# Fitting a minibinder to a proline- and glycine-rich site

How does a protein grip a surface made largely of proline and glycine? Proline offers a small nonpolar ring, and glycine little but backbone. This site on dihydrofolate reductase from Thermotogota posed that problem, with a positively charged helix alongside its loops.

Target sequence: MRKIIIAAVTVNGYLSHSETESSHWTSKADKRFFREATSGGRGVIIVGRKTYETIPGGLPGRQMVVLTTQPKCFPNTPGVVFRSDPVEIILTDMEAKGYTESWIAGGRQVYTLFLRKGYVDEIYLTVEPVLFDRGIPFLSELAQDTPLSLISQRLLDDQTVLLHYRTPFSGG

Starting minibinder, 77 residues: MVLEVLHIFDAKGDYISVRGYHDEERDVYELKIYDQDQELLALLIFKKLKDLRRVFRIIRKKAEENGYRTELILFIN

Co-folded model of the target and the binder:
């Protein structure tokens, strides 16, 4: 199963102004790319609780796993599973169900967790044409520098760049 | 604080999401409508929870009367 980070950042590397802000600020092109990439039929979306609370009720037609220490605090929601298990168990379960792609869709702590554990094969990074004065950075500490290999780059619109990287964990 | 969410589907499976919130700082209730790309289409503001919930039920009833499938998720009862 491919494990893929999908994120949108400012030119100076911020996800948002605050932990409670949604990705509403990103371009229409980024939002369309996110839907198209995650709608492949064999993908599961993995998010943290704070990110889920910006899109409550989930994204119909797409299977979502919400990482939370309190899975029983949420109502039964079609297409959304709330889990407190170790991410290794979650990934094994998703692969056993026949998912071929897992889309790690944030926030910062979830991106960092998966990278620290080496459970990321690829990164799609949208770079929005804006600088934030302050905000929530893309990542916390990774414990070590992680070199990336550029697979491709393209414009999503005339102002917005999509970068596609392979990690050193790919194939392993 | 999220209160309830309504997804409304067309025959192709395309959808919109109607999300109800309590803005505790302003003490108002917000009804926000998003397309499936999560673009905000509409915002309605109410002073009372009962008015938010009534509009949710009206939207759901009208959608179902016009042949749309709906899913309602209650976060607060």
């Amino acid at each position: 199963m491919r494990k893929i980070i999908i994120a949108a950042v400012t030119v100076n590397g911020y996800l948002s102004h605050s932990e409670t802000e949604s990705s509403h600020w990103t371009s229409k092109a980024d939002k369309r790319f996110f839907r198209e990439a995650t709608s492949g039929g064999r993908g599961v979306i993995i998010v943290g609780r704070k990110t889920y609370e910006t899109i409550p009720g989930g994204l119909p037609g797409r299977q979502m796993v919400v990482l939370t220490t309190q899975p029983k605090c949420f109502p039964n929601t079609p297409g959304v599973v709330f889990r407190s298990d170790p991410v290794e168990i979650i990934l094994t379960d998703m692969e056993a169900k026949g998912y071929t792609e897992s889309w790690i869709a944030g926030g910062r702590q979830v991106y960092t967790l998966f990278l620290r554990k080496g459970y990321v094969d690829e990164i799609y990074l949208t770079v929005e044409p804006v600088l934030f004065d302050r905000g929530i950075p893309f990542l916390s500490e990774l414990a070590q520098d992680t070199p990336l290999s550029l697979i491709s780059q393209r414009l999503l619109d005339d102002q917005t760049v999509l970068l596609h990287y392979r990690t050193p964990f790919s194939g392993g | 604080m999220v209160l309830e969410v309504l997804h409304i589907f067309d025959a192709k499976g395309d959808y919109i999401s109607v999300r109800g919130y309590h803005d505790e700082e302003r003490d108002v209730y917000e009804l926000k409508i998003y397309d499936q790309d999560q673009e905000l289409l509409a915002l309605l503001i109410f002073k009372k929870l009962k008015d938010l919930r009534r509009v949710f039920r009206i939207i759901r009833k009208k959608a179902e009367e016009n042949g749309y499938r709906t899913e309602l998720i209650l976060f607060i009862n």

All structures and binding outcomes here were computed, not measured. Each variant was compared with its parent, the best design so far. I will flag target residues as we go; all others belong to the binder.

## Phenylalanine in place of His7, tyrosine in place of Phe75

This variant, set against the parent, was predicted to be an equivalent binder. Phe7 lost histidine's hydrogen bond to the backbone of target Gly57, while Tyr75 bonded to that backbone and to target Tyr52. Gains and losses may have balanced.

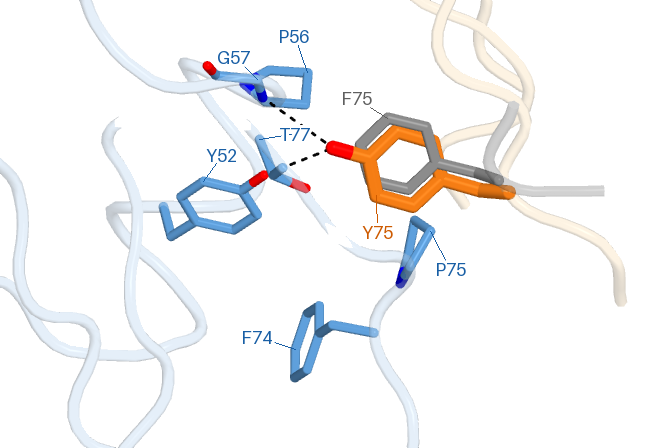
Tyrosine (orange) in place of Phe75 (gray), with target Tyr52, Pro56, Gly57 and Pro75 (blue). Here and below, any dashes link polar atoms that lie close in one sampled model; only those that persist from model to model count as bonds in the text.

## Histidine in place of Val5, leucine in place of Phe9

The predicted effect of these mutations was much weaker binding. Val5 had rested against target Pro56 and Gly57, and Phe9 against target Pro60. The variant could not be placed reliably, so its contacts offered no explanation.

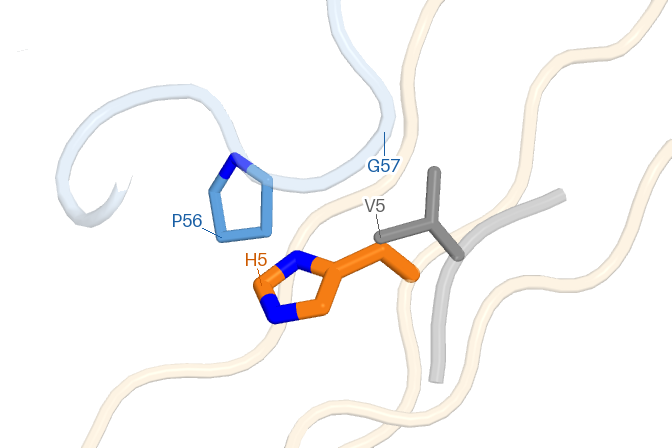
Histidine in place of Val5, with target Pro56 and Gly57.

## Glutamine in place of Glu71

The glutamine variant's predicted binding was indistinguishable from the parent's. Both side chains lay against target Pro78, a contact that apparently needed no charge.

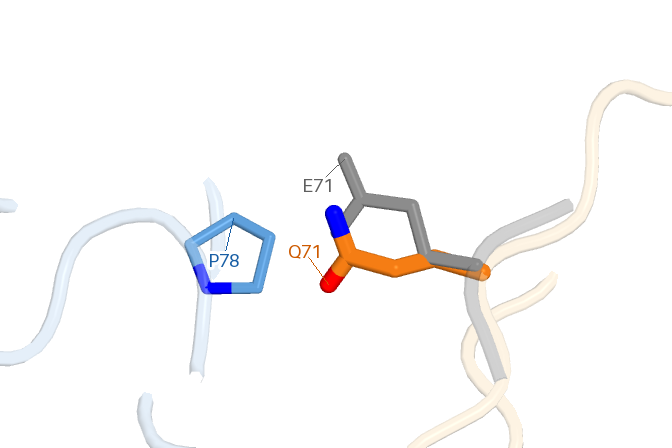
Glutamine in place of Glu71, with target Pro78.

## Glutamine in place of Asp37

Following this mutation, the binder was expected to bind more weakly. Asp37, in a loop, had formed a salt bridge with target Arg35. Neutral glutamine touched target Arg32 and Arg35, and Gln36 gained a hydrogen bond, but these seemingly could not replace the charge pair.

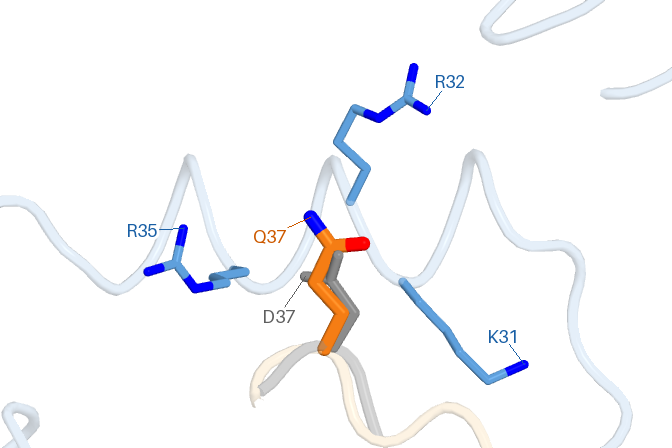
Glutamine in place of Asp37, with target Lys31, Arg32 and Arg35.

## Histidine in place of Arg19, tyrosine in place of Gln38

Together, these mutations reduced predicted binding. The shorter His19 still touched target Pro56, but lost arginine's hydrogen bond to its backbone and the contact with target Ile55. Tyr38, like glutamine, met target Leu59. Lost reach was a plausible cause, though neither mutation was tested alone.

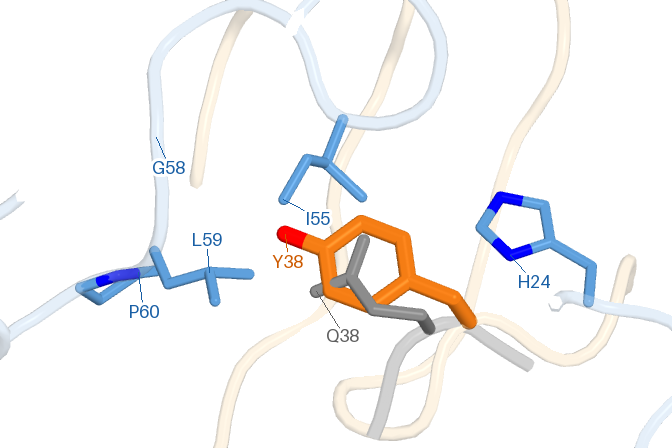
Tyrosine in place of Gln38, with target Ile55, Leu59 and Pro60.

## Serine in place of Tyr15, leucine in place of Ile73

This variant was modelled as a far weaker binder than the parent. Little Ser15 kept contact with target Pro60 but lost tyrosine's hydrogen bond to target Arg62. Leu73 left target Pro75 for Gly57 and Pro78 on the same chain. Either change could have spoiled the fit.

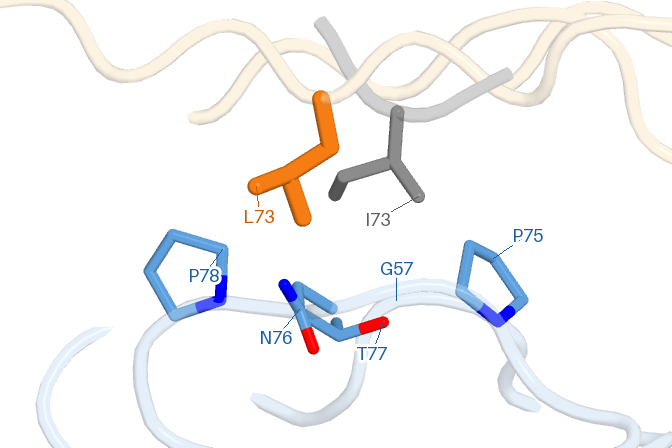
Leucine in place of Ile73, with target Gly57, Pro75, Thr77 and Pro78.

## Methionine in place of Gln38, alanine in place of Glu39

The expected effect here was a large loss of binding. Met38 added contact with target Ile55, but Ala39 gave up glutamate's hold on target Lys28 and its salt bridge with target Lys31. The extra nonpolar contact probably could not repay that loss.

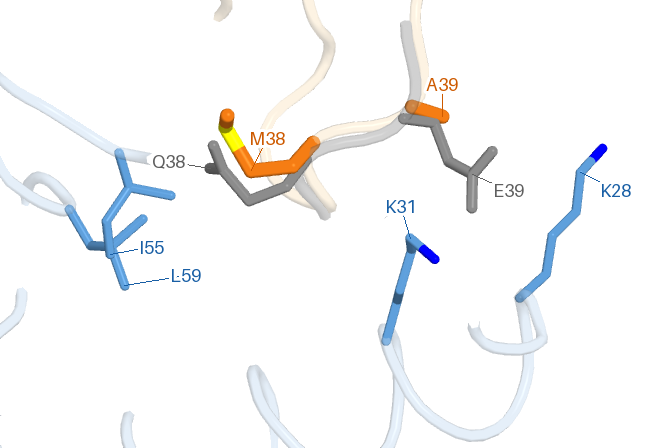
Methionine in place of Gln38 and alanine in place of Glu39, with target Lys28, Lys31, Ile55 and Leu59.

## Tryptophan in place of Phe9, threonine in place of Asp37

Against the parent, this variant's computed binding was far inferior. Trp9 stayed on target Pro60, while Thr37 touched target Lys31 and lost the bridge to target Arg35. The missing charge was again a suspect, as was tryptophan's bulk.

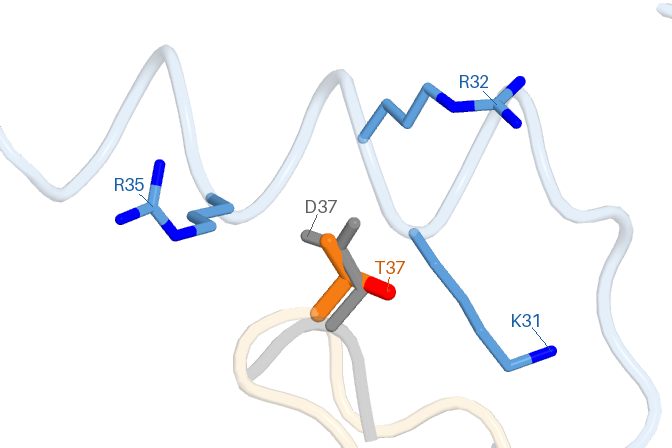
Threonine in place of Asp37, with target Lys31, Arg32 and Arg35.

## Phenylalanine in place of His7

With this mutation alone, the binder was predicted to bind about as strongly as before. Phenylalanine covered target Gly57 and Pro60 without histidine's hydrogen bond, suggesting that the bond was dispensable even without Tyr75.

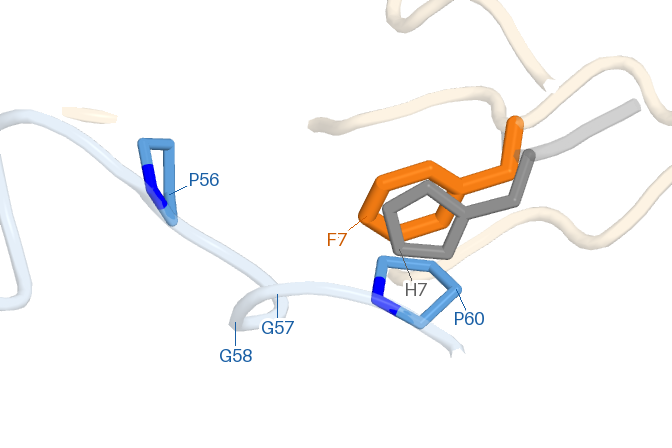
Phenylalanine in place of His7, with target Gly57 and Pro60.

## Methionine in place of His7, tyrosine in place of Asp37

This pair lowered modelled binding. Met7 touched the same target residues as Phe7 had, while Tyr37 leaned on target Arg35 without a salt bridge. That made position 37 the likelier cause.

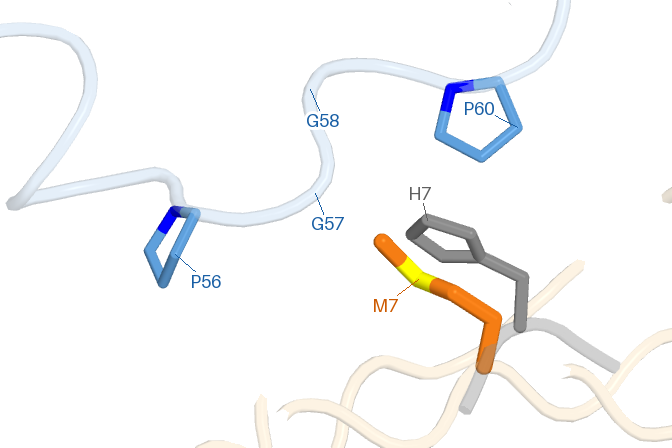
Methionine in place of His7, with target Gly57 and Pro60.

## Leucine in place of Val2, glutamate in place of Leu74

This variant was a weaker predicted binder than the parent. Leu2 kept target Pro56 and added target Glu53, while position 74 only grazed target Pro75, before and after. The contacts did not explain the decline.

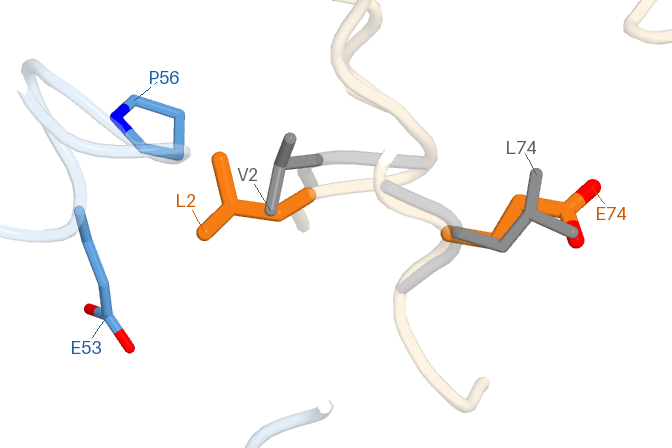
Leucine in place of Val2 and glutamate in place of Leu74, with target Glu53 and Pro56.

## Isoleucine in place of Phe9

The predicted effect of isoleucine was stronger binding. It sat on target Pro60, as phenylalanine had, although some contacts elsewhere disappeared. A compact, beta-branched side chain may have suited both the first strand and the proline ring. This variant replaced the starting design as the parent.

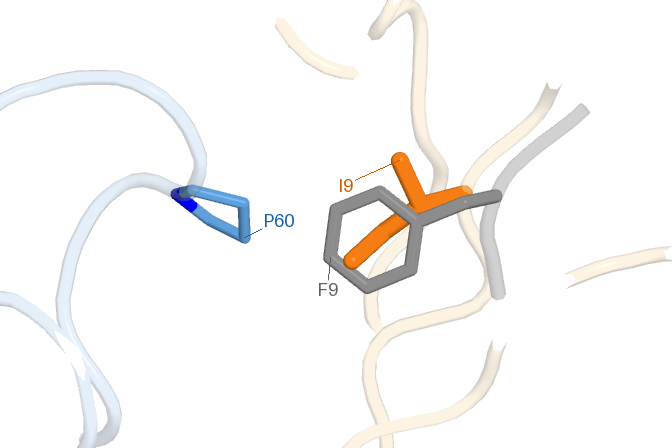
Isoleucine in place of Phe9, with target Pro60.

## Phenylalanine in place of Asp37, serine in place of Ile73

Compared with the new parent, this variant's predicted binding was far inferior. Phe37 lost the bridge to target Arg35, and Ser73 merely brushed the loop where isoleucine had met target Pro75 and Thr77. A new bridge from Asp14 to target Arg35 apparently could not compensate.

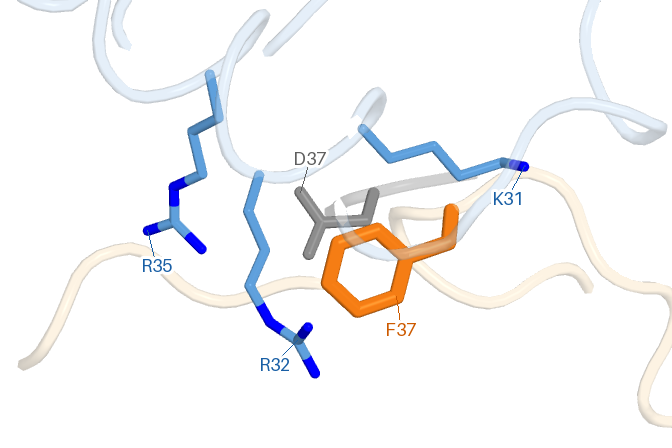
Phenylalanine in place of Asp37, with target Lys31, Arg32 and Arg35.

## Arginine in place of Glu4, valine in place of Ile76

Following these mutations, the binder was expected to bind more strongly. Neither position made lasting contact with the target, before or after, so contacts could not explain the gain. Both mutations joined Ile9 in the parent.

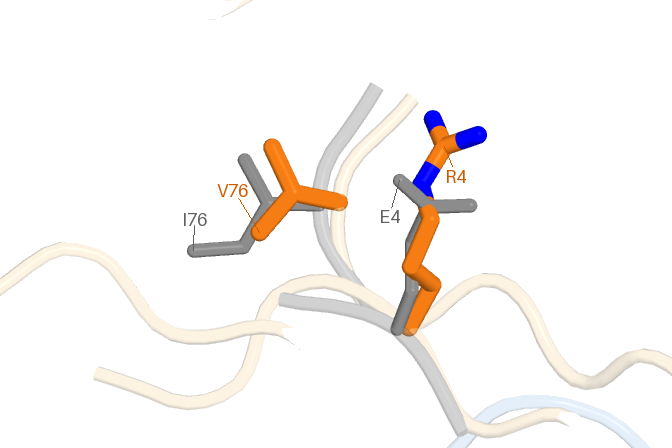
Arginine in place of Glu4 and valine in place of Ile76, with no target residue close enough to draw.

## Methionine in place of Gln36, valine in place of Glu71

These mutations left computed binding comparable to the parent's. Met36 stayed against target Arg35 and Val71 against target Pro78, suggesting that neither contact required a polar side chain.

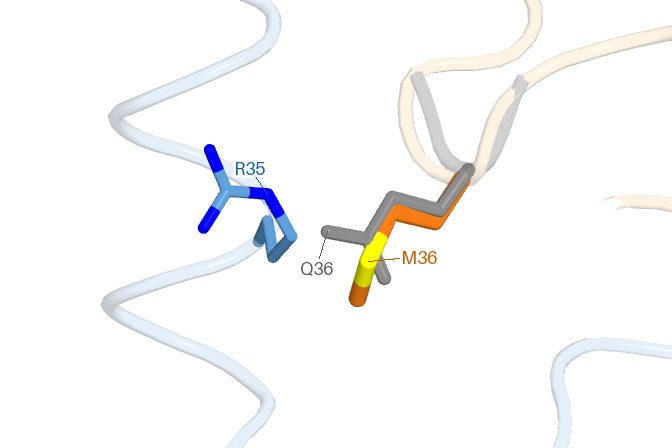
Methionine in place of Gln36, with target Arg35.

## Lysine in place of Leu74

The lysine variant was predicted to be an equivalent binder. Like leucine, lysine only skimmed target Pro75, consistent with a peripheral position. The parent stayed unchanged.

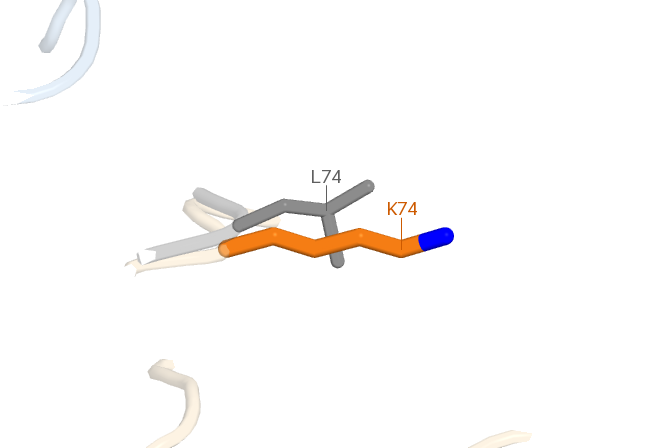
Lysine in place of Leu74, with no target residue close enough to draw.

## Arginine in place of Tyr21, histidine in place of Asp37

The modelled effect of this pair was much weaker binding. Position 21 traded a glancing contact with target Pro56 for one with target Thr20. His37 made a hydrogen bond to target Arg35, probably a poor substitute for the salt bridge, though Arg21 may also have hurt.

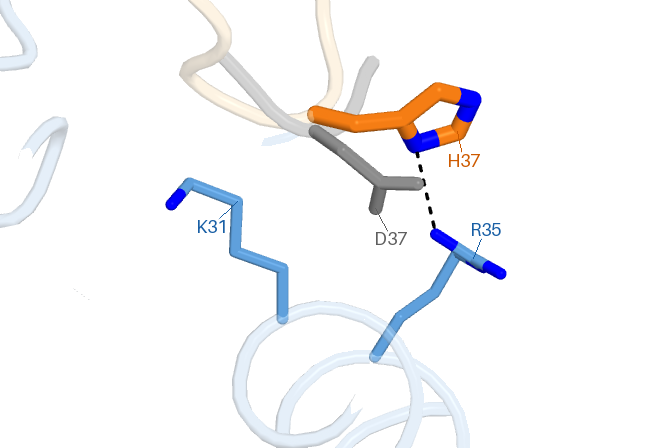
Histidine in place of Asp37, with target Lys31 and Arg35.

## Lysine in place of Leu44, glutamine in place of Glu71

Set against the parent, this variant's predicted binding was superior, and both mutations were kept. Position 44 had no persistent target contact in either form, Gln71 stayed on target Pro78, and Tyr15 lost its hydrogen bond to target Arg62. Glutamine alone had been neutral in an earlier parent, hinting at Lys44 or the combination, but the contacts supplied no reason.

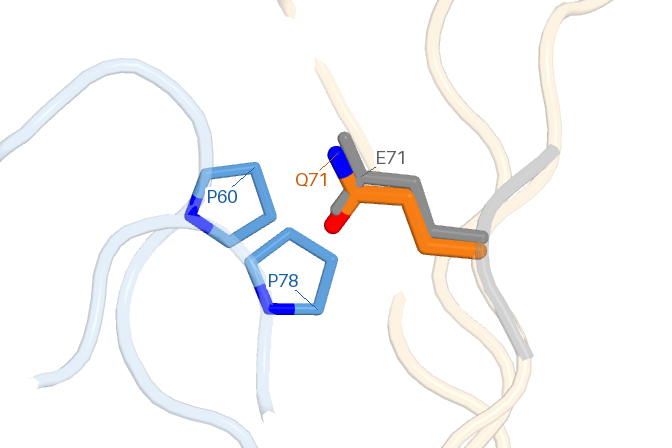
Glutamine in place of Glu71, with target Pro60 and Pro78.

## The final design: Arg4, Ile9, Lys44, Gln71 and Val76

That last variant was the best overall, with far better predicted binding than the start and a confidently modelled interface.

Final sequence: MVLRVLHIIDAKGDYISVRGYHDEERDVYELKIYDQDQELLALKIFKKLKDLRRVFRIIRKKAEENGYRTQLILFVN

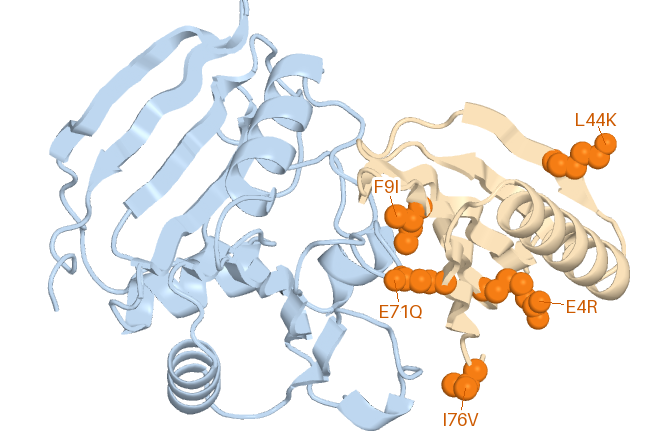
The final complex, with the target pale blue, the binder pale orange and the mutated side chains as orange spheres.

So what did this target want? The predictions favored nonpolar cover for its prolines: Val2, Val5 and Phe75 on target Pro56; His7, Ile9 and Tyr15 on target Pro60; and Ile73 and Phe75 on target Pro75. Isoleucine at position 9 was the only gain traced to a single mutation. His7 and the long Arg19 hydrogen-bonded to the target's backbone, although phenylalanine served equally well at position 7. Positions 36 and 71 were tolerant, and Arg4, Lys44 and Val76 arrived in favorable pairs without steady target contacts of their own.

Facing the helix, the predictions favored carboxylates: Asp37 for target Arg35 and Glu39 for target Lys31. Every variant that removed either fared worse, though only Asp37 was changed alone. The predictions argued most clearly against giving up those charges and, more tentatively, from paired mutations, against shortening Tyr15 or Arg19, replacing Ile73, or putting histidine at position 5.